Researcher: The target is a cupin domain-containing protein from Alphaproteobacteria.

Target sequence: MTRRNAALALGVLATTAFGPVLAGAQAKSPAVTVTTLFSGTETAAGQPITLPSGPVRLVVSEYVIPPGSVLPVHRHPYARYGYVQAGRLKITNVQTGLAKVFGPGDVIVEMINVWHSATPVGTATVRLLVFDQLPPGGVATELRH

Starting minibinder: DDDDFDIDDFDYTDDPEGVLFDRKFAYFVLAMLIISFRRNGMSYDEAYREAKRIVRAFYDRHQRRIAQ

Predicted starting complex, target first:
């Protein structure tokens, strides 16, 4: 019973992993590579991502959130995207009680019109770059009293 | 501010202070800027060029911070 050696190894290794992928990569333009770094269709609350209609006012903000600080309960009426450059941020959906921790390298697709709060986790300062895509007269953040 | 640079050529090695500026971040910023500029009527080529310039400004600021 020596078929295990040849057939199984060839079926797993030879047919799928090596030749066509490398040849395909070399057949493309030598200066162009494409790597998907992010792909998603939903906010952190599981809502579809939606874009505002009409013209957009773009606001780009840098958040620096020291350990021990708290972002009080707030919501965003419009699309907001964040990228965590440092630290870990716990975002709590105050309407469901569910929380998620976002760390360095994570993309945050903020929930839309959902009340939430946020706190750093651990001892590192949280640094985010944040993009708001607002209508011209829109506000990015609504605080709850 | 030379517009013939390639974002893939940035130095993405580790920040000793742990503040990420990786390829994922650079392309995330680029995409968000292009989408916004295109929504406001900018042509794709103009949006791409302007977005690249802004990403380079973020990169240069990050590199200056590392050098301190």
């Amino acid at each position: 019973m020596t078929r295990r050696n040849a057939a199984l190894a060839l079926g797993v290794l030879a047919t799928t992993a090596f030749g066509p992928v490398l040849a395909g990569a070399q057949a493309k333009s030598p200066a162009v590579t494409v790597t998907t770094l992010f792909s998603g269709t939903e906010t952190a609350a599981g809502q579809p991502i939606t874009l505002p209609s009409g013209p957009v006012r773009l606001v780009v903000s840098e958040y620096v959130i020291p350990p021990g600080s708290v972002l009080p309960v707030h919501r965003h009426p419009y699309a907001r995207y964040g990228y965590v450059q440092a630290g870990r941020l716990k975002i709590t959906n105050v309407q469901t009680g569910l929380a998620k921790v976002f760390g360095p390298g994570d993309v945050i697709v903020e929930m839309i019109n959902v009340w939430h709060s946020a706190t750093p986790v651990g001892t590192a300062t949280v640094r985010l770059l944040v993009f708001d895509q607002l209508p011209p007269g829109g506000v990015a953040t609504e605080l709850r009293h | 501010d030379d517009d013939d640079f390639d974002i893939d050529d940035f130095d993405y090695t580790d920040d000793p202070e742990g503040v990420l500026f990786d390829r994922k971040f650079a392309y995330f910023v680029l995409a968000m800027l292009i989408i916004s500029f295109r929504r406001n009527g900018m042509s794709y080529d103009e949006a791409y060029r302007e977005a690249k310039r802004i990403v380079r400004a973020f990169y240069d600021r990050h590199q200056r911070r590392i050098a301190q």

Modeller: All structures and outcomes here are computed predictions about the interface, not measurements.

Researcher: The first candidate puts valine in place of the binder's Phe58, in helix 2, which rests against target Leu129. What happens?

Modeller: The modelled interaction gets weaker, with no reliable pose. Valine is probably too short to reach Leu129. The starting design remains the reference.

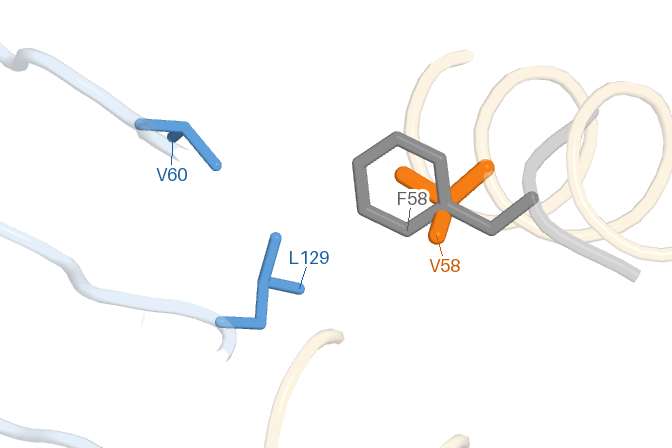
Valine (orange) in place of binder Phe58 (gray), near target Val60 and Leu129 (blue). Throughout, dashed lines are the polar contacts of just the one model drawn; some don't hold up in repeat predictions, and the text doesn't count them.

Researcher: And alanine in place of Arg39, in helix 1? The arginine touches target Val56 and hydrogen-bonds to the backbone of Pro52 and Gly54.

Modeller: This is predicted to bind much more tightly and becomes the reference. Ala39 sits against Pro52, while binder Phe25 gains a backbone hydrogen bond to target Tyr83, and binder Tyr27 and Ile35 reach target Val12 and Leu13. Arginine's charge may suit this largely nonpolar loop poorly.

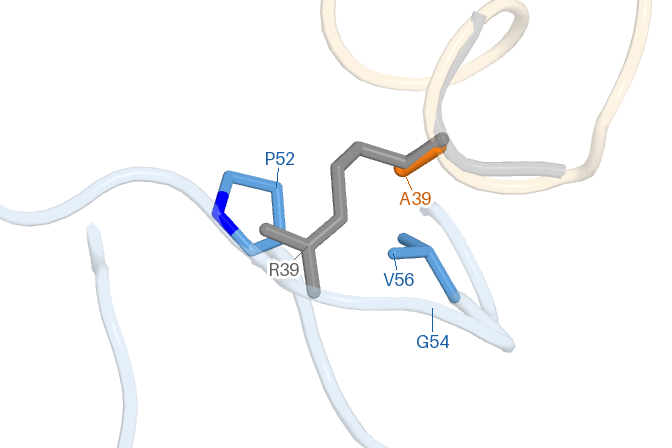
Alanine in place of Arg39 near target Pro52, Gly54 and Val56, with the old binder overlaid on the new pose.

Researcher: What about isoleucine in place of Ser36, in helix 1, which touches target Leu58 and hydrogen-bonds to Gln133?

Modeller: The modelled interaction gets much weaker, and the binder's placement is uncertain. Isoleucine lacks the hydroxyl for that bond and may crowd the site.

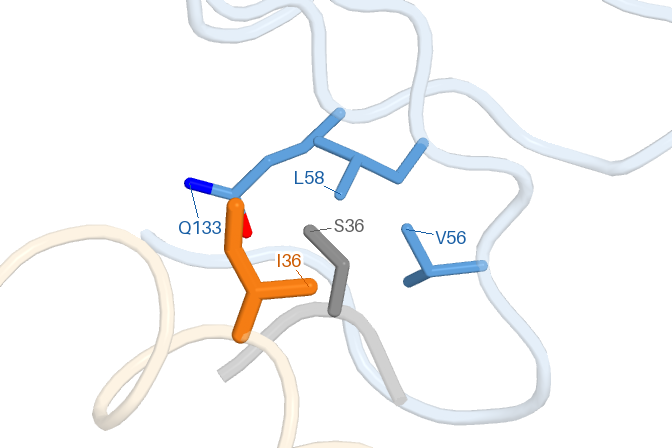
Isoleucine in place of Ser36, near target Val56, Leu58 and Gln133.

Researcher: Take leucine in place of Asp3, glutamate for Leu20, isoleucine for Leu30 and asparagine for Ala31. Asp3 has no lasting contact. Loop residue Leu20 touches target Gln85 and Pro104, its backbone hydrogen-bonding to Gln85; Leu30 and Ala31 meet target Ala9 and Leu13.

Modeller: The candidate is predicted to bind far more weakly, without a dependable pose. Polar groups at nonpolar contacts may hurt, but no replacement is isolated.

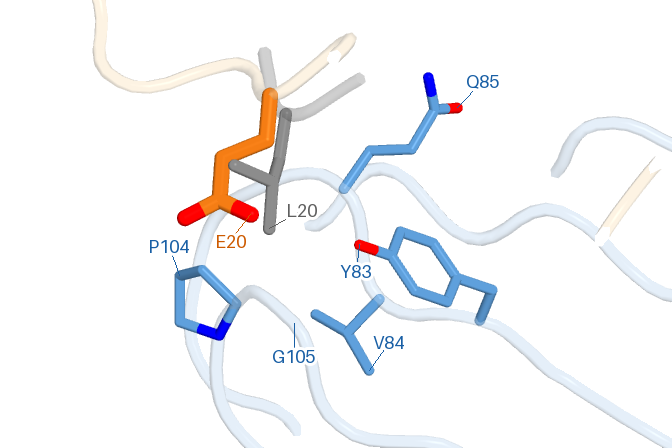
Glutamate in place of Leu20, near target Gln85 and Pro104.

Researcher: Now glutamate in place of Thr13, glycine for Lys24, alanine for Ser36 and arginine for Tyr48. Thr13 has no regular partner. Lys24, in helix 1, touches target Leu37 and Tyr83 and hydrogen-bonds to Gly105's backbone. Ser36 bonds to target Gln133, and Tyr48 meets target Asn5 and Ala6.

Modeller: The modelled interaction weakens sharply, leaving no clear pose. Removing the lysine and serine hydrogen bonds could contribute, as could glycine loosening the helix.

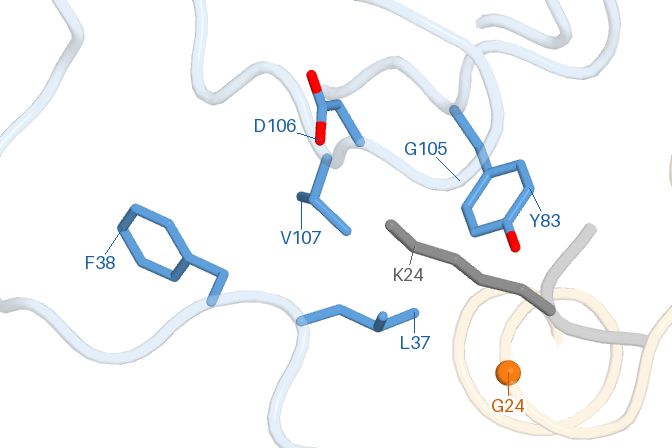
Glycine in place of Lys24, near target Leu37, Tyr83 and Gly105.

Researcher: How about aspartate in place of Phe25? That helix 1 residue lies on target Tyr83, Gln85 and Leu129, with a backbone bond to Tyr83.

Modeller: It is predicted to bind much more weakly, with uncertain placement. A short, charged side chain probably cannot cover this largely hydrophobic strand surface.

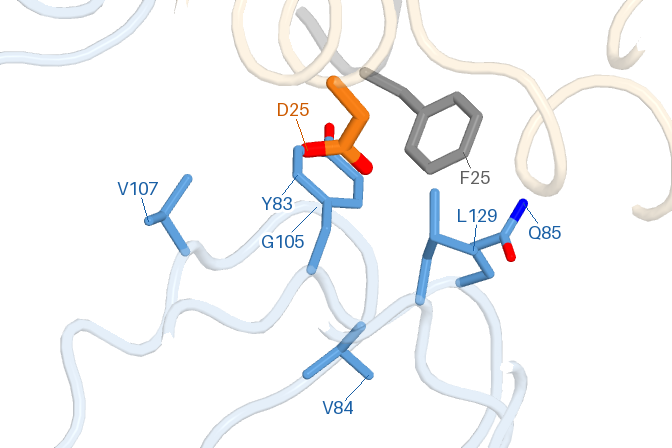
Aspartate in place of Phe25, overlaid on the earlier pose, near target Tyr83, Gln85 and Leu129.

Researcher: And arginine in place of Tyr48 alone, where helix 2 meets target Asn5 and Ala6?

Modeller: Predicted binding is about unchanged, so the reference stays. Arg48 only grazes Asn5. The tyrosine's contacts seem dispensable, so this replacement alone is unlikely to explain the earlier combined loss.

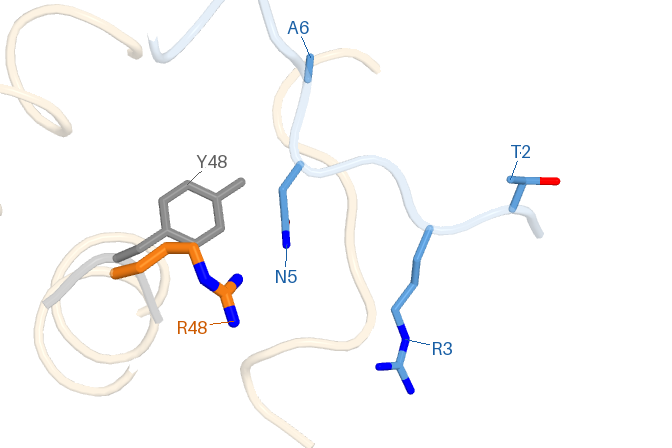
Arginine in place of Tyr48, near target Asn5 and Ala6.

Researcher: What of isoleucine in place of Met32, in helix 1 against target Tyr81 and Phe131?

Modeller: The modelled interaction gets far weaker. Ile32 still touches both rings, but the binder shifts: its Leu33 loses target Phe131, and its Tyr27 loses target Ala9 and Val12. Flexible, unbranched methionine may fit where a branched side chain cannot.

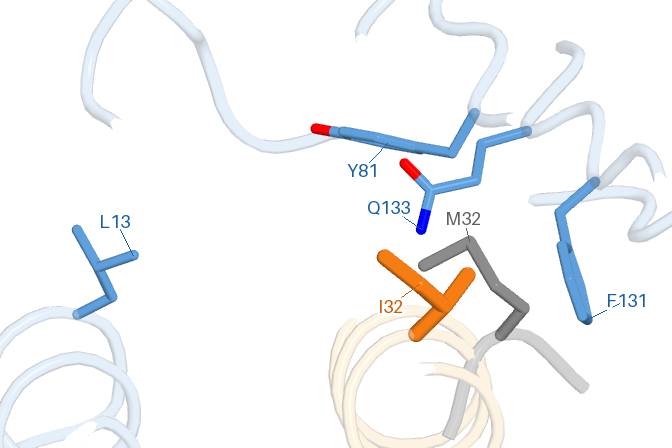
Isoleucine in place of Met32, near target Tyr81 and Phe131.

Researcher: And isoleucine in place of Val29, a turn earlier, which touches target Phe131?

Modeller: That is predicted to bind more tightly and becomes the reference. Ile29 reaches Leu129 as well as Phe131. The extra carbon probably fills a hydrophobic gap, outweighing the loss of binder Phe25's backbone bond and the contacts with target Val12 and Leu13.

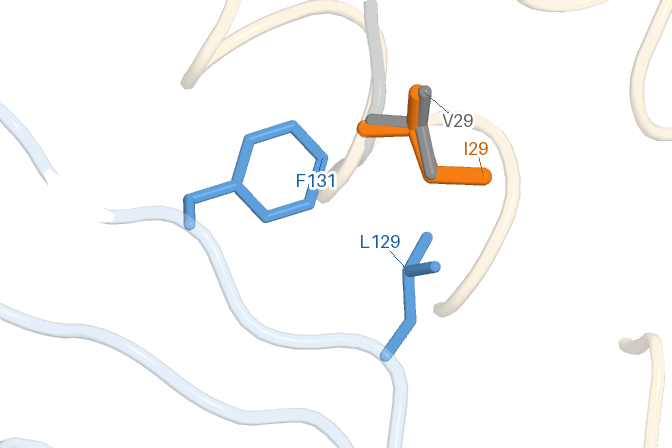
Isoleucine in place of Val29, near target Leu129 and Phe131.

Researcher: What about leucine in place of Phe10, a binder loop residue without a consistent target contact?

Modeller: The modelled interaction holds about level, although the pose moves. Leu10 also finds no lasting partner, so the position seems peripheral. The reference stays.

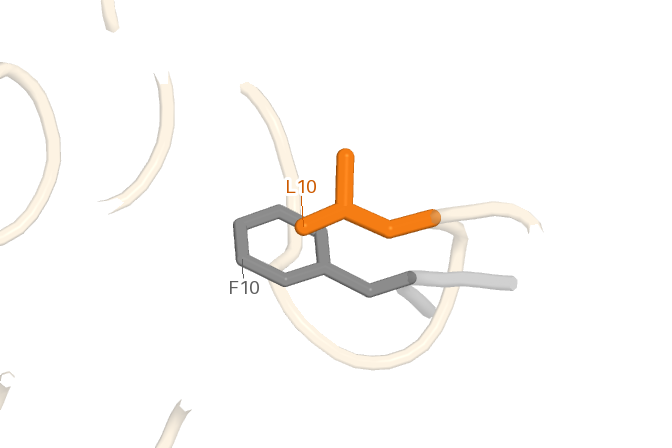
Leucine in place of Phe10, with no target residue close enough to draw.

Researcher: Valine in place of Phe58 comes up again, now on this reference. The ring still touches target Leu129.

Modeller: This time the candidate is predicted to bind much more weakly, again without a trustworthy pose. Binder Ile29, though also on Leu129, apparently cannot substitute for the ring.

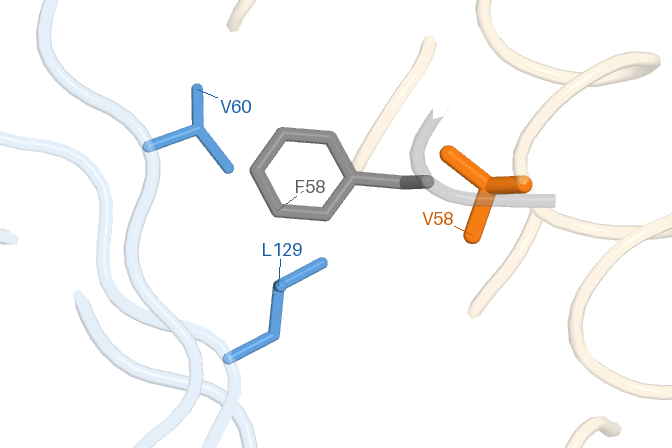
Valine in place of Phe58, near target Val60 and Leu129.

Researcher: Consider glutamine in place of Asp9, tyrosine for Phe37, lysine for Arg65 and valine for Ile66. Phe37 brushes target Leu58, Arg65 in helix 2 forms a salt bridge with target Glu62, and the others have no steady partners.

Modeller: The modelled interaction gets stronger, and all four carry forward into the reference. None of the new residues holds a steady contact, but the pose shifts and binder Glu17 gains a salt bridge to target Arg127. The benefit may be indirect and cannot be assigned to one replacement.

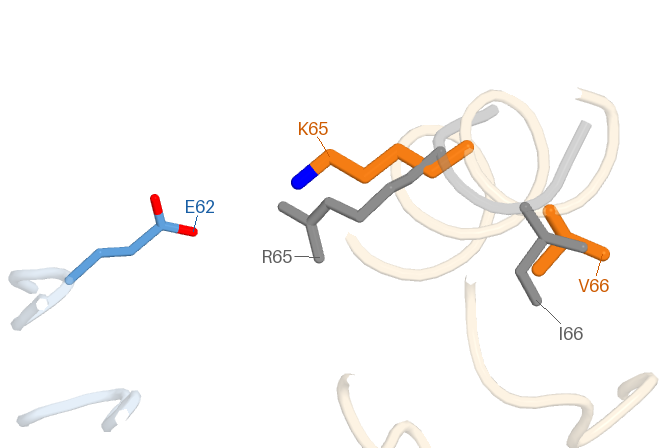
Lysine in place of Arg65 and valine in place of Ile66, with target Glu62.

Researcher: Then leucine in place of Asp4, methionine for Phe25, valine for Tyr27 and valine for Leu30? Phe25 covers target Tyr83, Gln85 and Leu129, and Tyr27 touches target Leu37. The others lack lasting contacts here.

Modeller: It is predicted to bind more weakly. Met25 and Val27 keep those partners, and Met25 adds a backbone bond to Tyr83. However, the binder moves, its Glu17 losing target Arg127 and its Leu33 losing Phe131. The aromatic rings may help seat helix 1, though the effects are not separated.

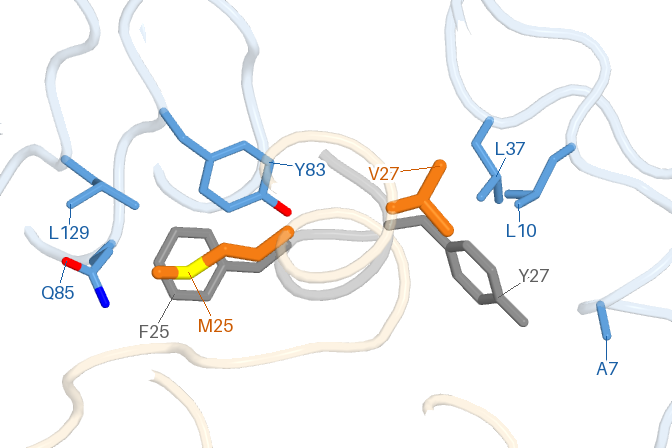
Methionine in place of Phe25 and valine in place of Tyr27, near target Leu37, Tyr83, Gln85 and Leu129.

Researcher: And leucine in place of Ala39, beside target Pro52?

Modeller: Predicted binding stays much the same, as does the reference. Leu39 touches Pro52 while binder Ile35 loses it, perhaps an even trade. This suggests arginine's drawback was more than size.

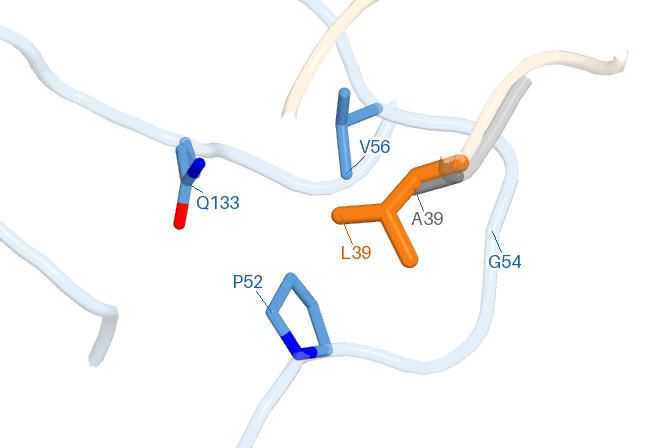
Leucine in place of Ala39, near target Pro52 and Val56.

Researcher: What about serine in place of Gly18, glutamine for Val19, tyrosine for Ala39 and alanine for Asp45? In the binder's loop, Gly18 skims target Gln85, and Val19 rests on Gln85 and Arg127. Ala39 touches target Pro52; Asp45 has no regular contact.

Modeller: The modelled interaction gets much weaker, and no convincing pose emerges. A disturbed loop or crowding by tyrosine could each be responsible.

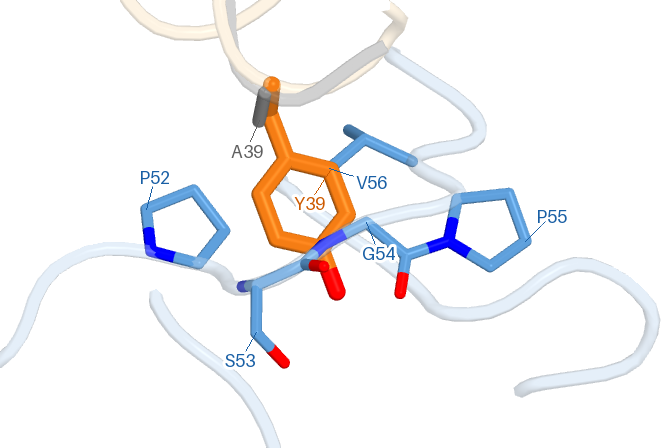
Tyrosine in place of Ala39, overlaid on the earlier pose, near target Pro52 and Val56.

Researcher: Take arginine in place of Lys24, glutamate for Met32, glycine for Ala39 and phenylalanine for Tyr44. On the target, Lys24 meets Leu37, Tyr83 and Gly105, Met32 meets Tyr81 and Phe131, and Ala39 meets Pro52. Tyr44 has no steady partner.

Modeller: This is predicted to bind far more weakly, with the pose unresolved. Burying glutamate against aromatic rings is a plausible cause, but it is not isolated.

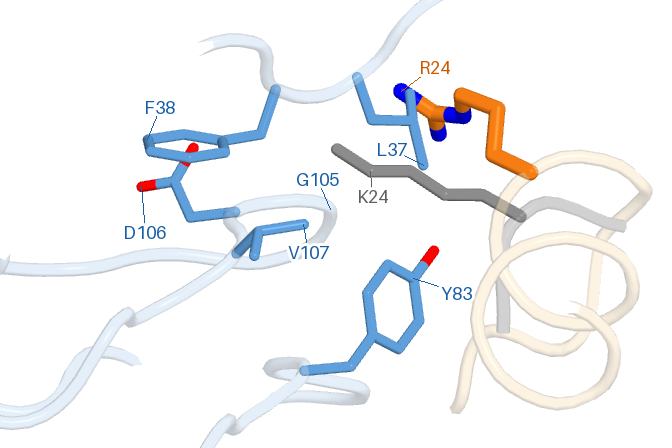
Arginine in place of Lys24, near target Leu37, Tyr83 and Gly105.

Researcher: How does methionine in place of Asn40 fare? This helix 1 asparagine touches target Pro55 and Val56 and hydrogen-bonds to Val56's backbone.

Modeller: The modelled interaction becomes much weaker. Met40 touches only Val56, without the hydrogen bond, and binder Ile35 loses target Pro52. The amide probably anchors this end of the helix.

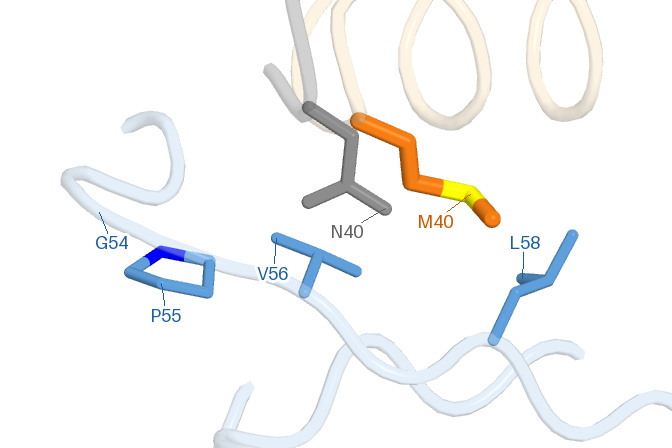
Methionine in place of Asn40, near target Pro55 and Val56.

Researcher: And aspartate in place of Glu17, the loop residue salt-bridged to target Arg127?

Modeller: Predicted binding hardly changes, and the reference stands. The shorter Asp17 loses the bridge, suggesting that it contributes little and does not explain the earlier gain.

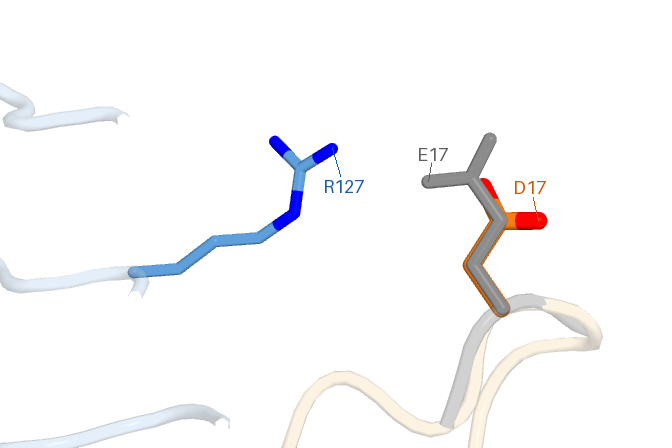
Aspartate in place of Glu17, near target Arg127.

Researcher: What about histidine in place of Leu20, which touches target Gln85 and Pro104 and bonds to Gln85 through its backbone?

Modeller: The candidate is predicted to bind much more weakly, with no reliable placement. Histidine could make the same backbone bonds, so its polar ring probably fits poorly where leucine nestles.

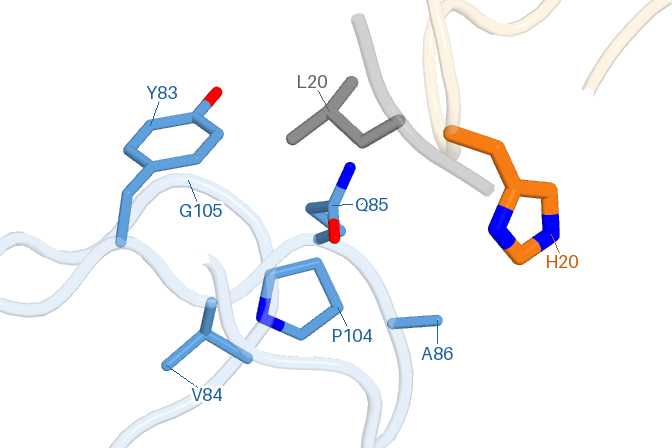
Histidine in place of Leu20, near target Gln85 and Pro104.

Researcher: Which design is best overall?

Modeller: The reference with Gln9, Ile29, Tyr37, Ala39, Lys65 and Val66, which is predicted to bind far more tightly than the start.

Its sequence: DDDDFDIDQFDYTDDPEGVLFDRKFAYFILAMLIISYRANGMSYDEAYREAKRIVRAFYDRHQRKVAQ

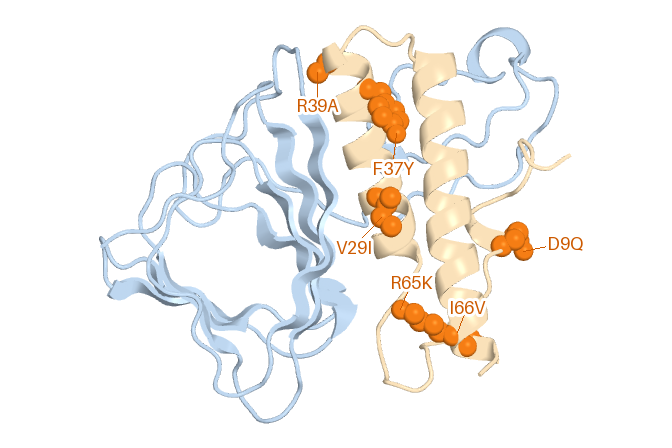
The final complex, target pale blue and binder pale orange, with side chains that differ from the start as orange spheres.

Researcher: So what does this target want from a binder?

Modeller: The predictions favor hydrophobic cover over the target's Tyr81, Tyr83, Leu129 and Phe131. The binder supplies it with phenylalanine at 25 and 58, isoleucine at 29 and flexible methionine at 32. Phe28 lies there too, though no candidate varies it.

Around that patch, they favor binder Leu20 by target Gln85 and Pro104, Ser36 bonding to target Gln133, and Asn40 bonding to target Val56's backbone. Binder Lys24 reaches target Gly105, but is never varied alone. Position 39 suits alanine or leucine over arginine, while the contacts of binder Glu17 and Tyr48 appear optional.

The changes to avoid, by these predictions, are charge at 25, a polar ring at 20, isoleucine at 32, shrinking 58 to valine, and exchanging the hydrogen-bonding side chains at 36 and 40 for hydrophobic bulk.